Nanobody designs against a bacterial DUF3782 domain-containing protein

Target, a DUF3782 domain-containing protein: MKFNPFGSKWGDFIEDFVAPAAEWLFKEWGIEIHEVYQQARKWREDGKRIEIDIVGVNSEYIVLIKVSTTLGIDDVKEHLERLAQFREFFPQYGNRKIVGAVAGIVIDEGADKFAYKNGLFVIAQSGESVKILNDPNFKPKLL

Starting nanobody, numbered sequentially along the chain: QVQLVESGGGLVQPGRSLRLSCAASGYTIGLYQMAWYRQAPGKQRELVASILPSGRTGYADSVKGRFTISRDNGKNTVYLQMNSLKPEDTAVYYCNVVIKDYWGQGTQVTVSS

This is the structural model for those sequences.
């Protein structure tokens, strides 16, 4: 068995921290998630593809979470593009509002502020769990 | 049937205080981020104060230290205590359930000599 420190670290962060927390993490913001899916992948007949690390769903909202070991501005930009494309790939959710979030074990300087400015939640490791870093003035962007 | 009803507005002199109330029905306000926004004539609506279900609060820089948002879950009511009012605080004040984008009809606050 080959040791893969990047895959193991990222996978553990998703499976042990972010995905379990997604069930309750957004409740403070009025979003109560009832279903959580990991690594949602879809590709279309025209060859276009999308992958979402975590999808949280309830009757009104879909929360799309990008998970990185180190969250940089480029990761946030990539996620913004995926958010814009999501409805095209998953038309069955078209009447639900889409909410974006990014998560990191390490958050590069400026990545959090760039995410806030673009209406995204920022999730950071906090001890043996995670927390949302956005302050109470934040208004999530709904797509 | 969901309703947000703002009250407590009025005409006051600079330096005085007002307390706005937002009574909600059809929603349990303690489960949602609640906010006060204001809109002055000819301007865009702006955030004034916000309160999360956890009780954490946030304020616009222009009102910090003068305004206080609070909530009484038993009365299903959000409050805005506005102290040291200035003419630039003149606006219609709106209560809002943030994630639902649901608004009350507003209450006028006028600060003038």
């Amino acid at each position: 068995m080959k040791f893969n420190p990047f895959g193991s670290k990222w996978g553990d962060f998703i499976e042990d921290f972010v995905a379990p927390a997604a069930e309750w993490l957004f409740k403070e913001w009025g979003i109560e998630i009832h279903e959580v899916y990991q690594q949602a992948r879809k590709w279309r007949e025209d060859g276009k593809r999308i992958e979402i690390d975590i999808v949280g769903v309830n009757s009104e909202y879909i929360v799309l979470i990008k998970v990185s070991t180190t969250l940089g501005i480029d990761d946030v930009k990539e996620h913004l593009e995926r958010l814009a494309q999501f409805r095209e790939f998953f038309p069955q959710y078209g009447n639900r509002k889409i909410v974006g979030a990014v998560a990191g074990i390490v958050i590069d300087e400026g990545a959090d502020k760039f995410a806030y400015k673009n209406g995204l939640f920022v999730i950071a490791q906090s001890g043996e769990s995670v927390k949302i870093l956005n302050d109470p003035n934040f208004k999530p962007k709904l797509l | 049937q969901v309703q947000l009803v703002e009250s407590g507005g009025g005409l006051v002199q600079p330096g005085r205080s007002l307390r706005l109330s937002c009574a909600a029905s059809g929603y349990t306000i303690g489960l949602y981020q609640m906010a006060w926004y204001r809109q002055a004539p000819g301007k865009q609506r702006e955030l004034v104060a916000s309160i999360l279900p956890s009780g954490r609060t946030g304020y616009a820089d222009s009102v910090k230290g003068r305004f206080t948002i609070s909530r009484d879950n038993g009365k299903n009511t959000v409050y805005l205590q506005m102290n040291s009012l200035k003419p630039e605080d003149t606006a219609v004040y709106y209560c809002n359930v943030v994630i639902k984008d649901y608004w009350g009809q507003g209450t006028q606050v006028t600060v003038s000599s």

All structures and binding effects described here are computed predictions, not experimental measurements.

The first design combined Pro53→Leu and Tyr59→Trp in the nanobody's CDR2 and ranked level with the starting baseline, so neither was kept. Proline had rested against target Glu28; leucine also reached Trp29 and Gly30 and made a backbone hydrogen bond to Glu28. Tryptophan preserved tyrosine's backbone bond to target Asn137. The added contacts brought no net gain.

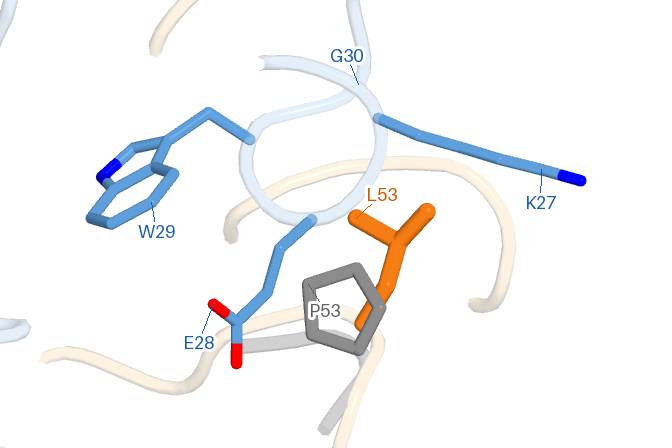
Pro53→Leu beside target Lys27, Glu28, Trp29 and Gly30, with the old side chain gray, the new one orange and target residues blue. These views use one predicted model apiece and draw its polar contacts as dashes; a bond that most other predictions lack is treated as absent in the text.

With Ser50→Arg and Ser54→Asn, both in CDR2, the design ranked far lower and had no reliable binding pose. Ser50 had hydrogen-bonded to the backbone of target Pro136, and Ser54 to target Glu28. Larger side chains may not fit where these small hydroxyl groups did.

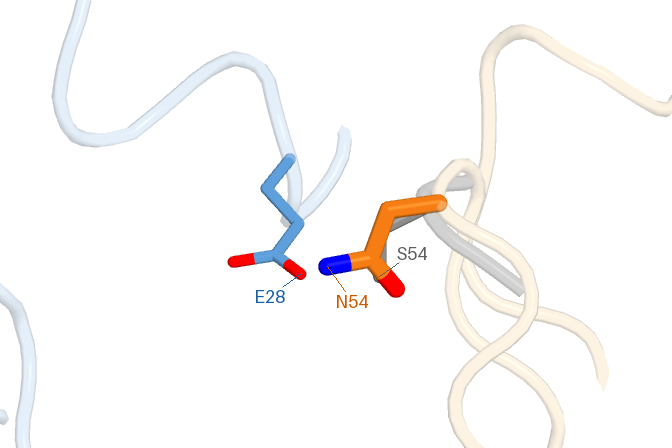
Ser54→Asn near target Glu28, overlaid on the baseline pose.

Leu52→Gln with Arg56→His also ranked far lower, leaving the placement uncertain. In CDR2, Leu52 had nestled among target Glu28, Trp29 and Pro136, while Arg56 lay against Pro136 and formed a salt bridge with Glu28. Glutamine may be too polar for that site, and histidine is shorter than arginine and usually uncharged.

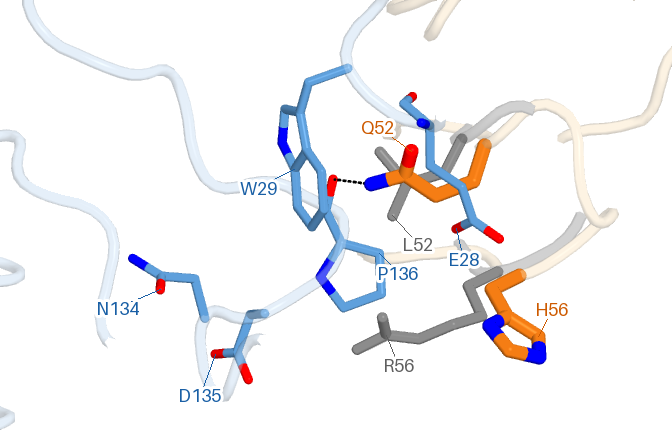
Leu52→Gln and Arg56→His with target Glu28, Trp29 and Pro136.

In CDR1, Ile29→Phe and Gln33→Lys sent the design far down the ranking, without a dependable pose. The nanobody's Ile29 had made no lasting target contact, but Gln33 had touched target Trp29 and hydrogen-bonded to the backbone of Pro136 and Phe138. Burying a charge there could be costly, though phenylalanine might equally have disturbed the loop.

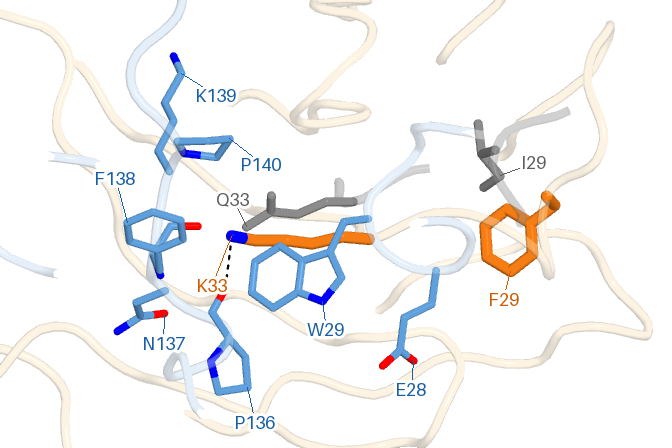
Gln33→Lys and Ile29→Phe with target Trp29, Pro136 and Phe138.

A design carrying Tyr32→Phe, Leu52→Trp and Tyr59→Asp ranked far lower and could not be placed with confidence. Tyr32 in CDR1 had only grazed target Gly30, and Tyr59 had bonded to Asn137 through its backbone. Tryptophan may have overfilled leucine's space between target Trp29 and Pro136, but the three effects cannot be separated.

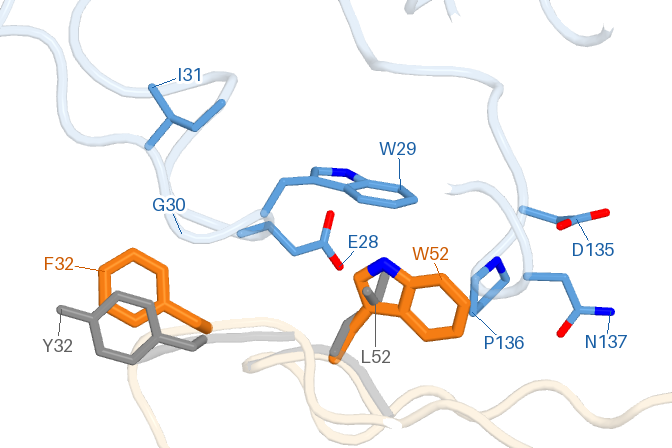
Leu52→Trp and Tyr32→Phe near target Trp29, Gly30 and Pro136, overlaid on the baseline pose.

Arg56→Ser and Gly58→Ile together ranked far below the baseline, with no clear pose. Serine could not reproduce arginine's salt bridge to target Glu28 or its cover over Pro136. Gly58 in CDR2 had lightly touched target Pro136 and Asn137, and a branched side chain may have crowded that loop.

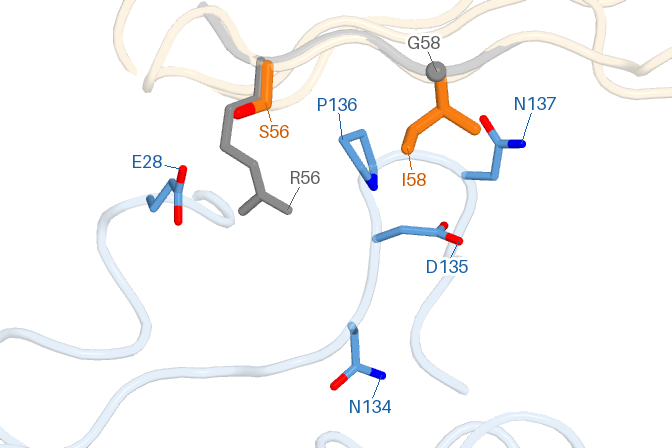
Arg56→Ser and Gly58→Ile near target Glu28, Pro136 and Asn137, overlaid on the baseline pose.

For Gly58→Thr with Tyr59→Gln, the rank was again far lower and the pose unresolved. Both positions had faced target Asn137. Glutamine could in principle make the same backbone bond as tyrosine, so added bulk at 58 or loss of the aromatic ring at 59 may have been responsible.

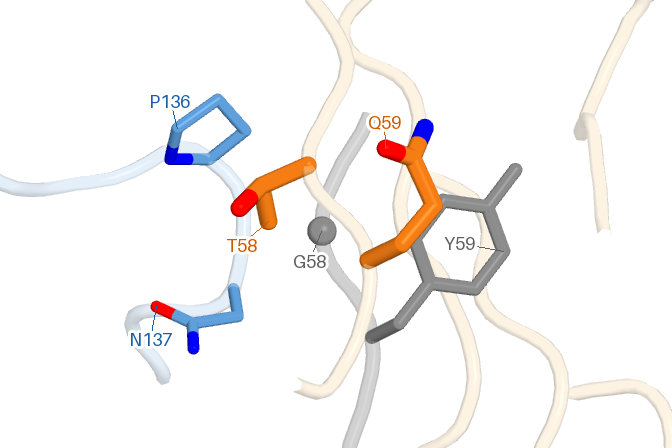
Gly58→Thr and Tyr59→Gln with target Pro136 and Asn137.

Thr28→Ser and Leu31→Asn, both in CDR1, ranked higher and became the new baseline. Nanobody position 28 made no persistent target contact before or after, and asparagine, like leucine, only skimmed target Lys27 and Gly30. The contacts do not explain the gain, although a polar residue may suit this exposed edge better.

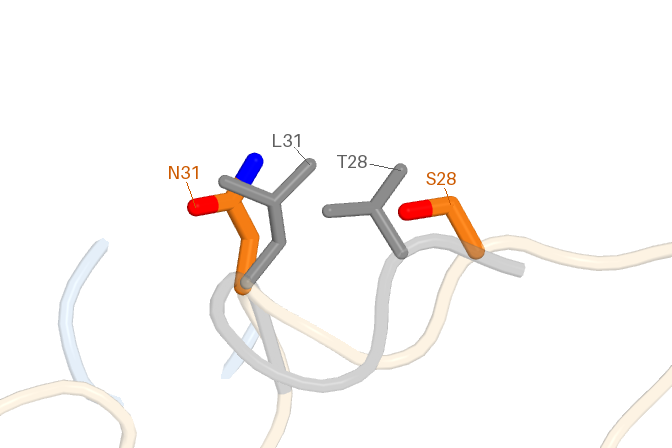
Leu31→Asn and Thr28→Ser, with no target residue close enough to be drawn.

Pairing Gly58→Phe with Ile99→Val gave a design that ranked lower. In CDR3, Ile99 had reached a hydrophobic patch of target Ile31, Tyr61, Pro140 and Leu142; the shorter valine retained only Pro140. Phenylalanine settled against target Pro136 and Asn137, but neighbouring Tyr59 lost its bond to Asn137. These losses apparently outweighed the gains, which included a hydrogen bond from Tyr32 to target Glu60.

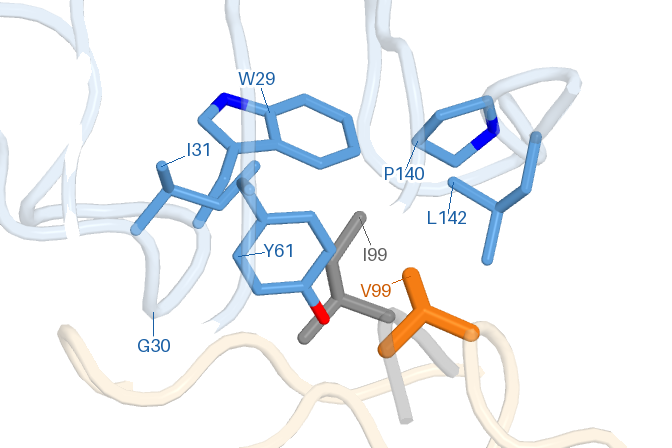
Ile99→Val with target Ile31, Tyr61, Pro140 and Leu142.

Arg56→Met and Gly58→Lys ranked lower as well. Methionine stayed against target Pro136 but gave up the Glu28 salt bridge. Lysine formed its own salt bridge with target Asp135 and contacted Pro136 and Asn137, yet Tyr59 again lost its backbone bond. Seeing that loss with two different side chains at 58 suggests that glycine lets the strand approach Asn137 closely.

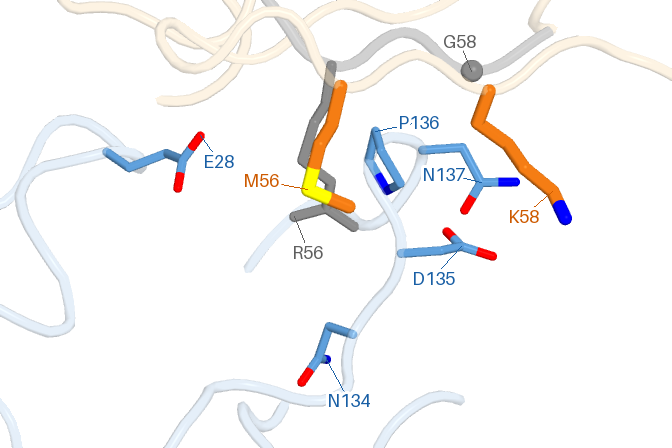
Gly58→Lys and Arg56→Met with target Glu28, Asp135, Pro136 and Asn137.

The combination of Ser54→Arg and Gly58→Gln ranked far lower and yielded no trustworthy pose. Arginine might complement target Glu28 in charge, but it is much longer than the serine that had bonded there. Glutamine also added bulk beside target Pro136 and Asn137.

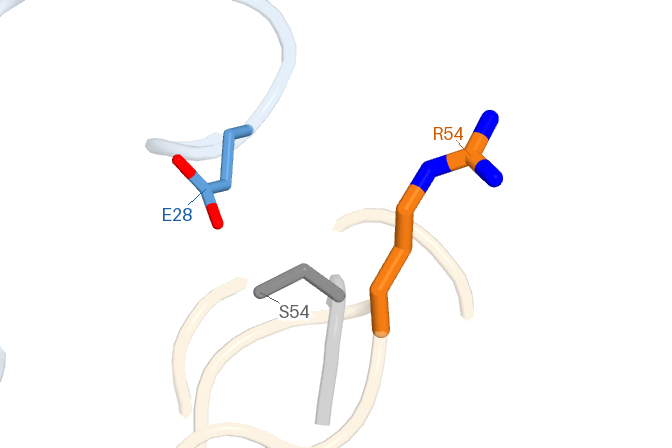
Ser54→Arg near target Glu28, overlaid on the baseline pose.

Ser50→Tyr with Ile99→Met fell far lower in rank, with the binding position in doubt. A large ring replaced the hydroxyl that had reached the backbone of target Pro136. Methionine remained hydrophobic but may have fitted the patch around target Ile31 and Tyr61 less well than branched isoleucine.

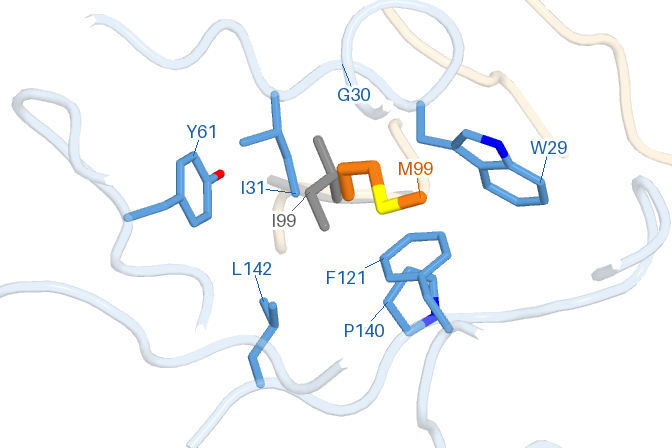
Ile99→Met near target Ile31, Tyr61, Pro140 and Leu142, overlaid on the baseline pose.

Asn31→Leu, Gln33→Ala and Gly58→Asn ranked far lower as a set, and no convincing pose emerged. They restored leucine near target Lys27, removed the side chain that bonded to target Pro136 and Phe138, and filled the space beside Asn137. No single mutation could be blamed.

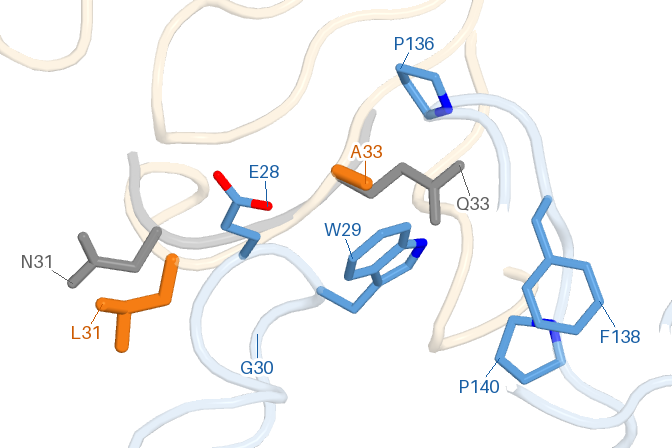
Gln33→Ala and Asn31→Leu with target Trp29, Gly30, Pro136 and Phe138.

With Ser50→Asn, Val98→Phe and Ile99→Lys, the design ranked far lower and lacked a settled pose. The mutations enlarged both the serine facing target Pro136 and the CDR3 valine that had leaned on target Lys139. Lysine also brought a charge to isoleucine's hydrophobic patch, probably an unfavorable exchange.

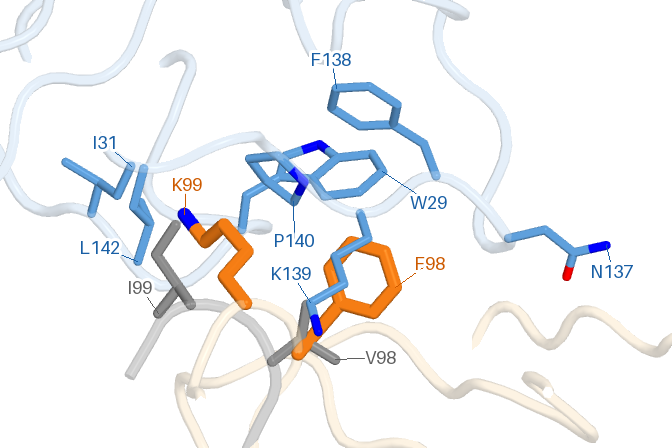
Ile99→Lys and Val98→Phe near target Ile31, Lys139 and Pro140, overlaid on the baseline pose.

Pro53→Gly and Arg56→Trp ranked higher, and both entered the baseline. Glycine, which has the backbone NH that proline lacks, hydrogen-bonded to the backbone of target Glu28. Tryptophan lay against target Asp135 and Pro136 with no salt bridge to Glu28. Nanobody Asn31 also gained contact with target Lys27 and a backbone bond to Gly30. Leucine at 53 had made the same Glu28 bond without a net gain, so a closer overall fit along the target's helix end is a likelier explanation than that bond alone.

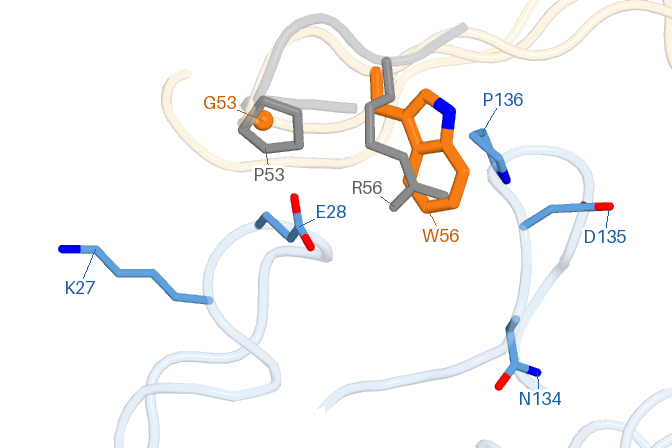
Arg56→Trp and Pro53→Gly with target Lys27, Glu28, Asp135 and Pro136.

A design with Leu52→Asn, Gly58→Asn and Val98→Gln ranked far lower, its pose indeterminate. Polar amides replaced the leucine against target Trp29 and Pro136, the glycine beside Asn137 and the valine against Lys139. Losing leucine's snug nonpolar fit plausibly contributed, as in the other designs that replaced it.

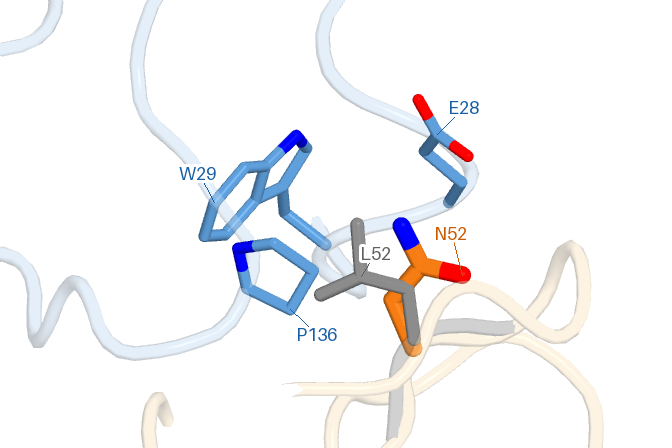
Leu52→Asn near target Glu28, Trp29 and Pro136, overlaid on the baseline pose.

Tyr32→Asp, Gln33→Ala and the reversion Trp56→Arg ranked higher and were all kept. Aspartate only brushed target Trp29 and Gly30, where tyrosine had pressed against Gly30. Alanine gave up glutamine's bonds to target Pro136 and Phe138, but stayed against Trp29 and gained a backbone bond to it. Arginine recovered the Glu28 salt bridge. In CDR3, Val98 shifted from target Lys139 to Pro140, and Ile99 gained Trp29 while losing Gly30 and its backbone bond to Tyr61. Smaller CDR1 residues may have let the nanobody sit closer, though Gln33→Ala had also appeared in a much lower-ranked design, so its value seems to depend on its partners.

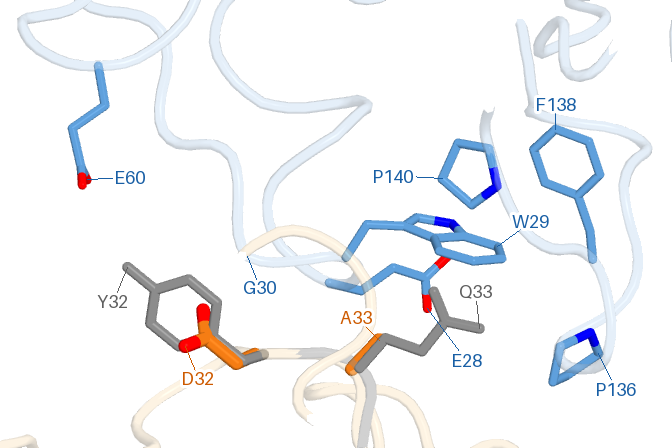
Gln33→Ala and Tyr32→Asp with target Trp29, Gly30, Pro136 and Phe138.

This was the best design overall. It carried Thr28→Ser, Leu31→Asn, Tyr32→Asp, Gln33→Ala and Pro53→Gly, ranked far higher than the start and had a confidently predicted interface.

Final nanobody: QVQLVESGGGLVQPGRSLRLSCAASGYSIGNDAMAWYRQAPGKQRELVASILGSGRTGYADSVKGRFTISRDNGKNTVYLQMNSLKPEDTAVYYCNVVIKDYWGQGTQVTVSS

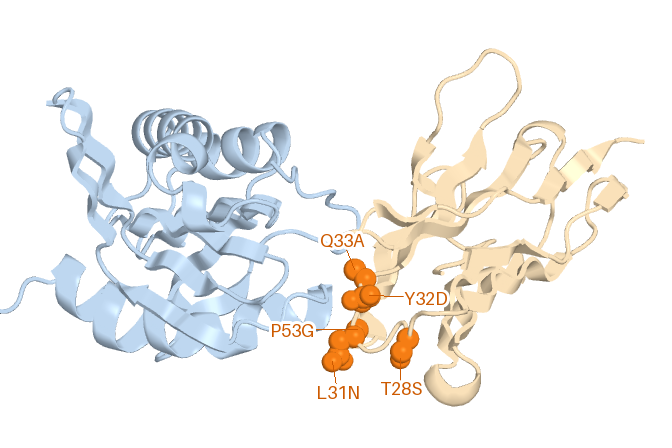
The whole final complex, with the target pale blue, the nanobody pale orange and side chains that differ from the start as orange spheres.

The predictions favored a nanobody that spans the target's helix end, from Lys27 to Gly30, and its loop from Pro136 to Pro140. Mutations were always combined, so preferences at single positions remain inferences. Two medium-sized hydrophobic residues anchored the modelled interface: Leu52 against target Trp29 and Pro136, and Ile99 against target Trp29, Ile31, Tyr61 and Pro140. Nanobody Val98 and framework Leu47 added contact with target Pro140 and Asn137, respectively.

Around these, the predictions favored small residues and backbone hydrogen bonds, with nanobody Asn31, Ala33 and Gly53 bonding to target Gly30, Trp29 and Glu28 in that order. Ser50 supplied a compact hydroxyl for the target's Pro136 backbone and Ser54 one for Glu28. Position 56 suited a large side chain covering Pro136, either tryptophan or an arginine that also pairs with Glu28. Gly58 followed by an aromatic residue preserved the backbone bond to target Asn137, and nanobody Asp101 formed a salt bridge with target Lys139.

The predictions argued against enlarging Ser50 or Ser54, replacing Leu52 or Ile99, and adding a side chain at Gly58. Every design that did so ranked lower, even when it made new contacts.